Scientist: One tryptophan on the target's binding face catches my eye: a large aromatic side chain on a helix, with charged residues nearby. The target is a helix-turn-helix transcriptional regulator from Rhizobiaceae, and the binder is a nanobody. How does the starting design meet that face?
Target sequence: MENEHALTLWRKSHKPKAVTQAALGKALGISRWYVNRLETGNRTPSFDLAMKIERVTGGEVKARDFAKSEEAEQ
Starting nanobody: QVQLQESGGGLVQAGGSLRLSCVASGRISSDDFLVWFRQAPGKERKFVAAIMEIYERYAESVKGRFTISRDNAKNTVHLQMNSLKPEDTAVYYCHSFDAAGNKDYWGKGTQVTVSS

The predicted pose of the binder on its target:
Amino acid sequence: MENEHALTLWRKSHKPKAVTQAALGKALGISRWYVNRLETGNRTPSFDLAMKIERVTGGEVKARDFAKSEEAEQ
Amino acid sequence: QVQLQESGGGLVQAGGSLRLSCVASGRISSDDFLVWFRQAPGKERKFVAAIMEIYERYAESVKGRFTISRDNAKNTVHLQMNSLKPEDTAVYYCHSFDAAGNKDYWGKGTQVTVSS
Repeated sequence: MENEHALTLWRKSHKPKAVTQAALGKALGISRWYVNRLETGNRTPSFDLAMKIERVTGGEVKARDFAKSEEAEQ
Repeated sequence: QVQLQESGGGLVQAGGSLRLSCVASGRISSDDFLVWFRQAPGKERKFVAAIMEIYERYAESVKGRFTISRDNAKNTVHLQMNSLKPEDTAVYYCHSFDAAGNKDYWGKGTQVTVSS
């Protein structure tokens, strides 16, 4: 099992099934492709988008969950 | 512009039930996440439950006891709280995020007090 992004884990914690990347993209006003790139670390969101994600997830996924991939381990 | 109004709070004995309602003034999309948070005195606001379309998410501490539901025709979200415990005592807040308009909406909160 790979180390999944906080946003991926958040989507998978829903019932009856995981929120799809498409459904999350619709809620954020971005494409499902963009959601995928955020979750795989292939793109860092703008500050404005990071704050939207924080609001949509009720504070469970924070801006630092996207910005810290290149910093010191842990 | 949307305004959120919570209701249904009150004093209840442990083991009892309450049903909170959050009514939105204005249109909210079925694609928007509607979230209940709670804040106990002296503590930070914490996630309780969320609903979007068919998707529901619950804090671990409330799973099996609380059920979130939505009536889009009435722009209302409900939180059915069963098997209440003293640790559920808090002000409960309703929150909505409108991604199209990029706007957050918060209710003023409703007090829930669970006595032993």

Colleague: Numbering each chain sequentially, that is the target's Trp10. The binder's Phe33 (CDR1) and Arg57 (CDR2) pack on it, and Arg57 also forms a salt bridge with the target's Glu60. Nearby, Tyr55 (CDR2) lies on the loop from His14 to Val19, while Phe97 (CDR3) covers Lys52, Arg55 and Val56. Both the structures and the outcomes here come from a prediction model; no assay has measured any of them.

Scientist: Is Phe97Tyr an upgrade?

Colleague: Yes, a predicted upgrade, so it becomes the running best. The residue sits in CDR3 and packs on the target's Lys52, Arg55 and Val56 before and after. Tyrosine keeps the aromatic ring and adds a polar hydroxyl, which probably suits a patch that mixes charge and grease. Elsewhere, Arg57 gains a hydrogen bond to Ser13.

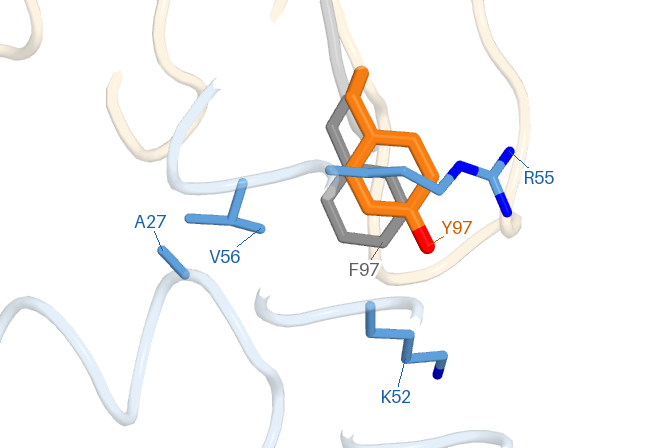
Phe97Tyr beside the target's Ala27, Lys52, Arg55 and Val56, with the old side chain gray, the new one orange and the target blue. Each close-up shows one of several predicted models, with close polar atoms joined by dashes; the text goes by what most predictions agree on, which may be fewer bonds.

Scientist: Thinking about Glu56Asp with Tyr97Thr for the binder. Worth it?

Colleague: Probably not; binding is predicted to fall sharply, and the running best stays. Glu56, in CDR2, pairs backbone to backbone with the target's Lys15, and Tyr97 covers Lys52, Arg55 and Val56. The model places neither replacement with confidence. Threonine has no ring to cover that patch, which may be the reason, but the two changes are not separated.

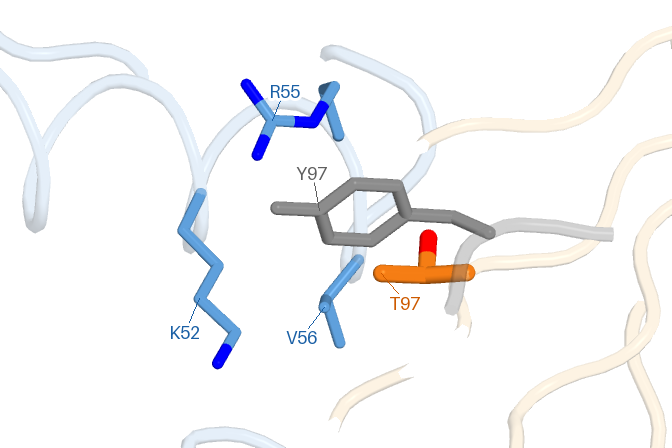
Tyr97Thr beside the target's Lys52, Arg55 and Val56.

Scientist: Does the candidate with Asp31Val and Ala100Leu bind the target less or more avidly than the running best?

Colleague: More avidly, by prediction, and both changes carry forward. Asp31, in CDR1, gives up a salt bridge with the target's Lys26; Val31 packs on Lys26 and Ala27 instead. In CDR3, Ala100 had no steady contact, whereas Leu100 packs on Ala27 and Leu28. The added greasy contact seems to outweigh the lost charge pair, though the credit is shared.

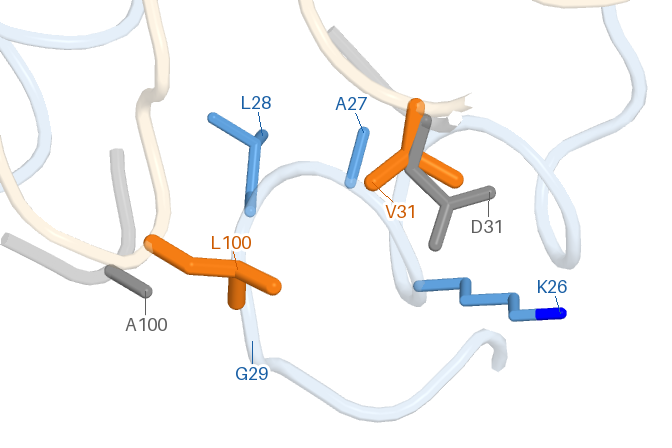
Asp31Val and Ala100Leu beside the target's Lys26, Ala27, Leu28 and Gly29.

Scientist: Statement: Leu34Met plus Ile54Glu would impair recognition of the target. True?

Colleague: True, recognition is predicted to be impaired, and badly; the running best is unchanged. Leu34, in CDR1, has no steady target contact. Ile54, in CDR2, lightly touches the target's Lys15, Pro16 and Lys17. A glutamate near two lysines sounds attractive on charge alone, so the contacts don't explain the drop.

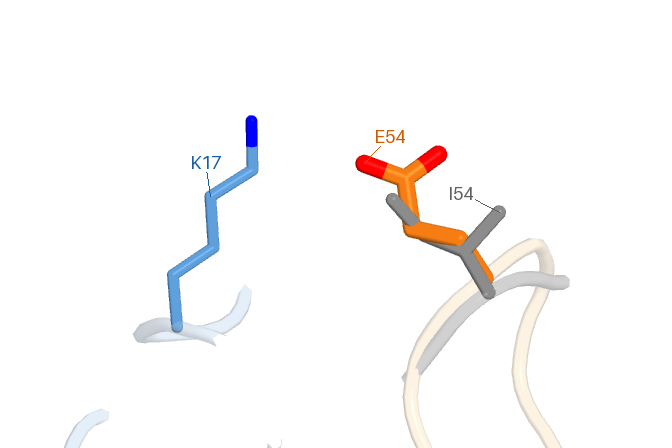
Ile54Glu beside the target's Lys17.

Scientist: How does Glu53Met, on its own, alter the interaction?

Colleague: The interaction is predicted to be much diminished, so the change is not kept. Glu53, in CDR2, only grazes the target's Ala23, while Met53 packs on it properly. That looks like a gain, and nothing in the contacts accounts for the loss. A new contact is no guarantee of a better prediction.

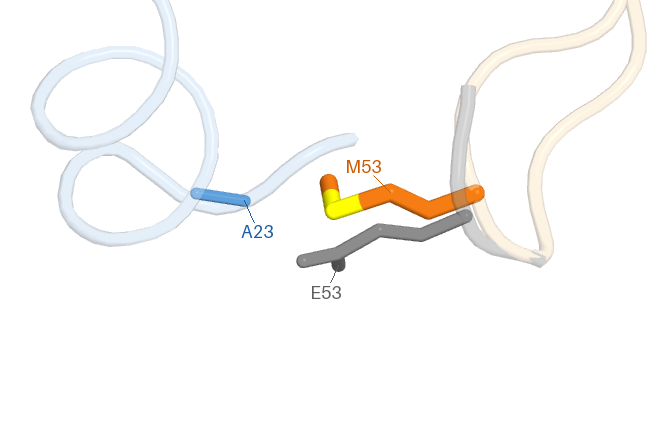
Glu53Met beside the target's Ala23.

Scientist: Does the candidate with Met52Leu and Ile54Glu retain, exceed or fall short of the binding of the running best?

Colleague: It falls far short of it, by prediction, and is dropped. Met52, in CDR2, packs on the target's Ala27, and Ile54 again lies lightly along Lys15, Pro16 and Lys17. Neither new side chain is placed confidently. Ile54Glu has now appeared in two poor candidates with different partners, which makes it the likelier culprit without proving it.

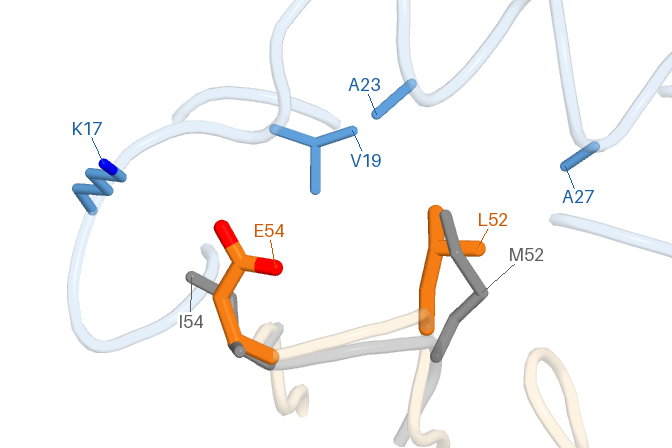
Met52Leu and Ile54Glu beside the target's Lys17, Val19, Ala23 and Ala27.

Scientist: Is Arg57Gln with Tyr97Asp an upgrade?

Colleague: No, a large predicted downgrade; the running best stands. Arg57 packs on the target's Trp10 and His14 and pairs with Glu60, and glutamine has no charge to keep that pair. Tyr97 packs on Arg55 and Val56, and aspartate has no ring. Either loss could matter, and this candidate can't say which does.

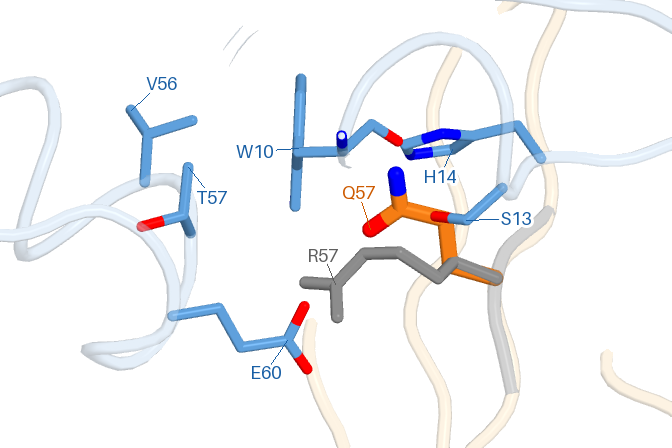
Arg57Gln, laid onto the earlier design's pose, beside the target's Trp10, Ser13, His14, Val56, Thr57 and Glu60.

Scientist: Thinking about Glu53Met with Arg57Asn. Worth it?

Colleague: Probably not; binding is predicted to fall, though less drastically, and neither change is kept. Met53 packs on the target's Ala23. Asn57 still packs on His14 and gains a hydrogen bond to Ser13, but loses Trp10 and the salt bridge with Glu60. Val31 and Leu100 also lose Ala27, and Phe33 loses Val56. Those losses may outweigh the gains.

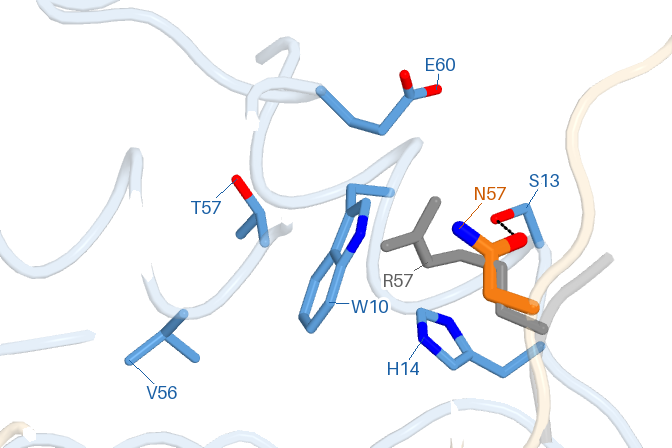
Arg57Asn beside the target's Trp10, Ser13, His14, Val56, Thr57 and Glu60.

Scientist: And Leu34Met with Arg57Asn: does that variant bind less or more avidly than the running best?

Colleague: Less avidly, by prediction, so the running best still has Leu34 and Arg57. Position 34 has no steady target contact with either side chain. Asn57 again swaps Trp10 and the Glu60 salt bridge for a hydrogen bond to Ser13. The lost charge pair is a plausible cause, but the pairing leaves it open.

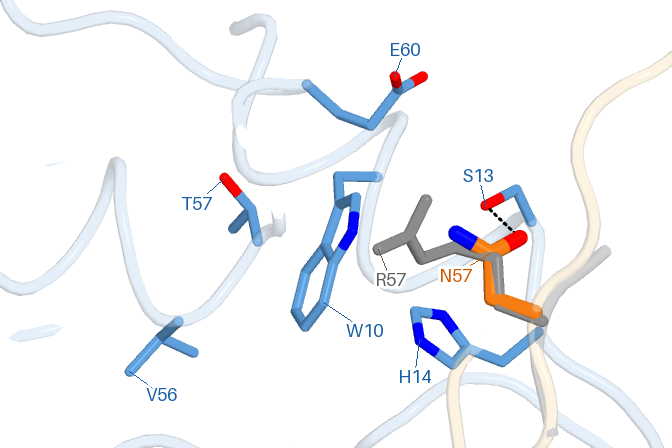
Arg57Asn, from the candidate that also carries Leu34Met, beside the target's Trp10, Ser13, His14, Val56, Thr57 and Glu60.

Scientist: Statement: Phe33Thr, Glu53Met and Arg57Asn together would impair recognition. True?

Colleague: Not true; recognition is predicted to improve, and all three changes enter the running best. Thr33, in CDR1, gives up Ala27 but still packs on the target's Val56, and its side chain hydrogen-bonds to that residue's backbone. Met53 packs on Ala23, and Asn57 bonds to Ser13. Glu53Met and Arg57Asn fell short as a pair, so adding Phe33Thr makes the difference here, perhaps through that polar contact.

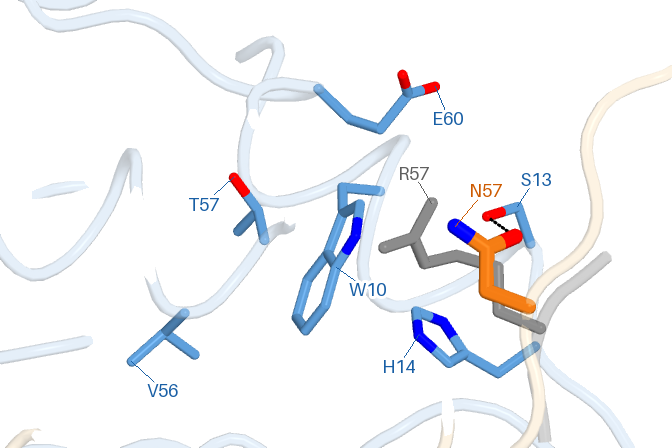
Arg57Asn, from the candidate that also carries Phe33Thr and Glu53Met, beside the target's Trp10, Ser13, His14, Val56, Thr57 and Glu60.

Scientist: How do Asn57Ala and Ala99Val alter the interaction?

Colleague: The interaction is predicted to be greatly diminished, and the running best keeps Asn57 and Ala99. Ala57 still packs on the target's His14 but can't make the side-chain hydrogen bond to Ser13. In CDR3, Val99 packs on Leu28 just as Ala99 does. The missing hydrogen bond is the clearer suspect, though Val31 also loses Ala27 and Asn102 loses Lys52.

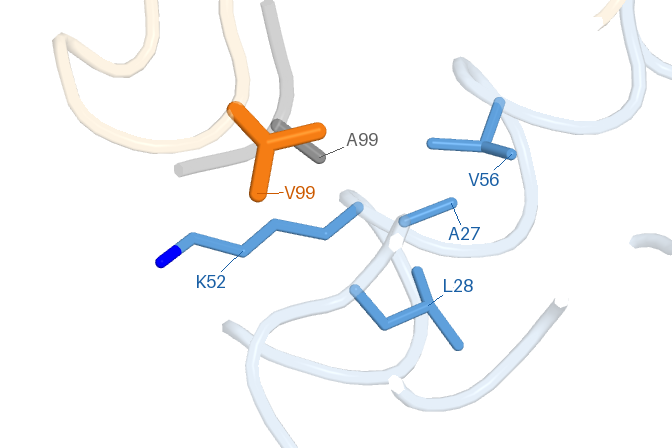
Ala99Val beside the target's Ala27, Leu28, Lys52 and Val56.

Scientist: Does the candidate with Ala99Lys and Asp104Ser retain, exceed or fall short of the binding of the running best?

Colleague: It falls far short, by prediction, and is set aside. Ala99 packs on the target's greasy Leu28, a poor match for a charged lysine. Asp104, also in CDR3, forms a salt bridge with Arg55, which an uncharged serine cannot. Both changes look unfavorable, and their shares can't be divided.

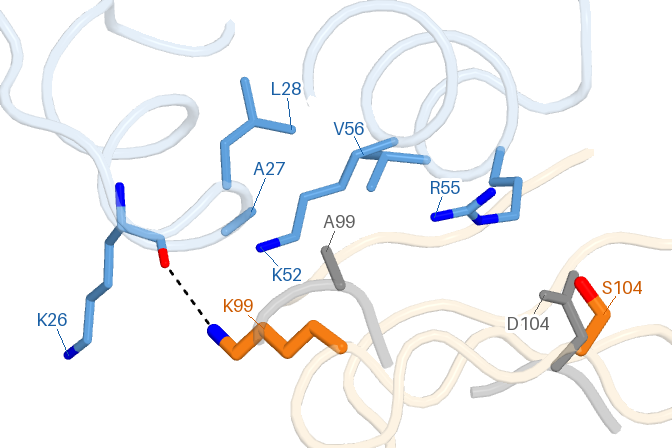
Ala99Lys and Asp104Ser beside the target's Lys26, Ala27, Leu28, Lys52, Arg55 and Val56.

Scientist: Is Tyr55Glu with Ala99Leu and Asp104Tyr an upgrade?

Colleague: No, a large predicted downgrade, with nothing carried forward. Tyr55 packs on the target's His14, Lys17, Ala18, Val19 and Ala23, and glutamate lacks the ring that spans them. Tyrosine at 104 loses the negative charge facing Arg55. Ala99 sits on Leu28, and the larger leucine there isn't confidently placed. No single change can be blamed.

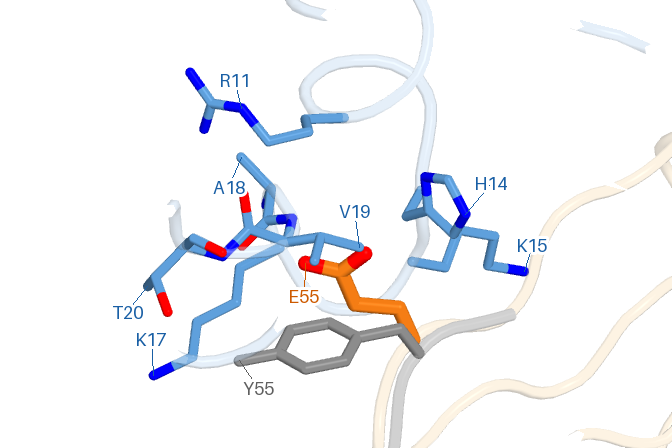
Tyr55Glu, laid onto the earlier design's pose, beside the target's Arg11, His14, Lys15, Lys17, Ala18, Val19 and Thr20.

Scientist: Thinking about Ile54Leu, Tyr97His and Ala99Pro. Worth it?

Colleague: Probably not; a steep fall in binding is predicted, and the running best holds. Ile54 packs on the target's Pro16, Tyr97 on Lys52, Arg55 and Val56, and Ala99 on Leu28. Histidine is a smaller ring without the hydroxyl, and proline is far more rigid than alanine. Either could hurt, but the three changes come together.

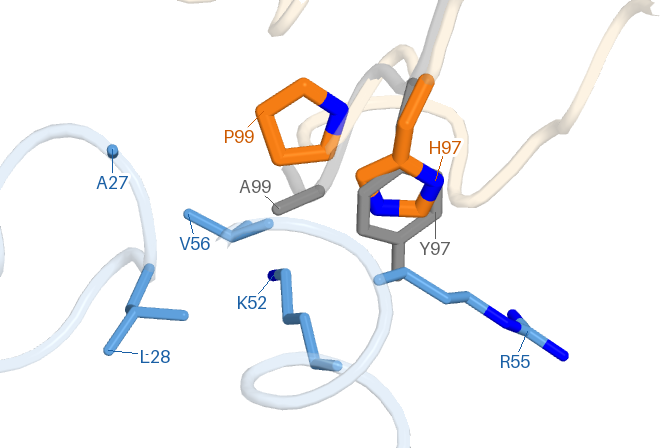
Tyr97His and Ala99Pro beside the target's Ala27, Leu28, Lys52, Arg55 and Val56.

Scientist: Does the candidate with Gly101Arg and Asp104Glu bind less or more avidly than the running best?

Colleague: More avidly, by prediction, and both CDR3 changes are adopted. Neither Gly101 nor Arg101 has a steady target contact. Glu104 keeps the negative charge facing the target's Arg55, yet in this model it only grazes that residue where Asp104 formed a salt bridge. The contacts therefore don't explain the gain.

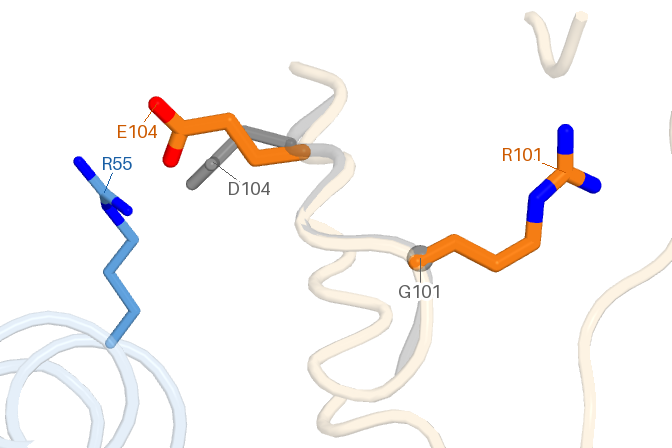
Asp104Glu and Gly101Arg beside the target's Arg55.

Scientist: Statement: Met52Leu with Asp98Asn would impair recognition. True?

Colleague: Not true; recognition is predicted to improve, and both changes join the running best. Leu52 packs on the target's Ala27 just as Met52 did, one greasy side chain for another. Position 98, in CDR3, has no steady target contact before or after. The contacts offer no clear reason for the gain.

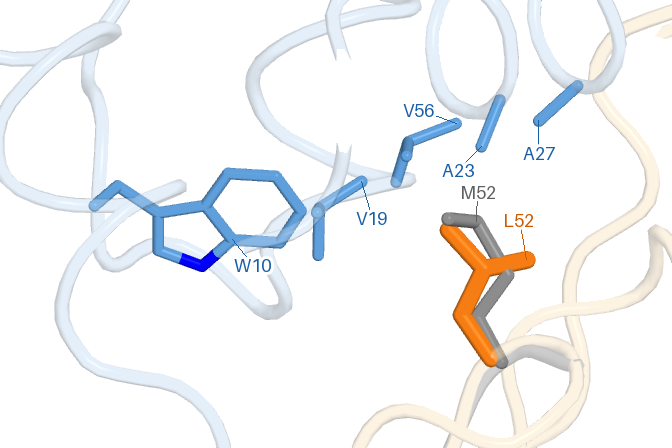
Met52Leu beside the target's Trp10, Val19, Ala23, Ala27 and Val56.

Scientist: Where does that leave the design?

Colleague: This running best is the best overall, and it is predicted to bind far better than the start. Its modelled interface is confident, with Glu104 now in a salt bridge with the target's Arg55.
Final nanobody: QVQLQESGGGLVQAGGSLRLSCVASGRISSVDTLVWFRQAPGKERKFVAAILMIYENYAESVKGRFTISRDNAKNTVHLQMNSLKPEDTAVYYCHSYNALRNKEYWGKGTQVTVSS

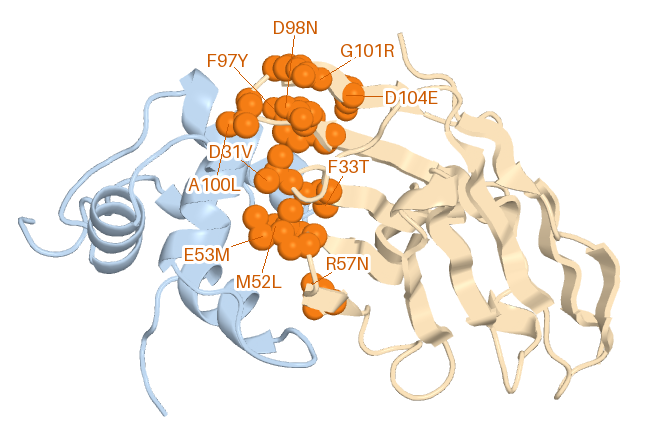
The whole final complex, target pale blue and binder pale orange, with the side chains that differ from the start as orange spheres.

Scientist: So what does this target want from a binder?

Colleague: The predictions favor an aromatic side chain at two binder positions. Tyr55 covers the loop from His14 to Val19, and Tyr97 covers Lys52, Arg55 and Val56; every candidate that removes either ring does far worse, though always alongside other changes. They favor greasy side chains at 31, 52 and 100 against Lys26, Ala27 and Leu28, a small alanine at 99, and a negative charge at 104 facing Arg55.

Scientist: And the polar spots, and what to avoid?

Colleague: Position 57 depends on its surroundings. Arginine works beside Phe33, while asparagine, bonded to Ser13, works once Thr33 and Met53 are present. Met53 itself fares badly alone, so it is worth testing changes in combination. The predictions disfavor glutamate at 54 despite the nearby lysines, and they give no support to larger, charged or rigid replacements at 99, though none was tried alone. The gains that came with changes at 98 and 101 remain unexplained, so they make weak rules.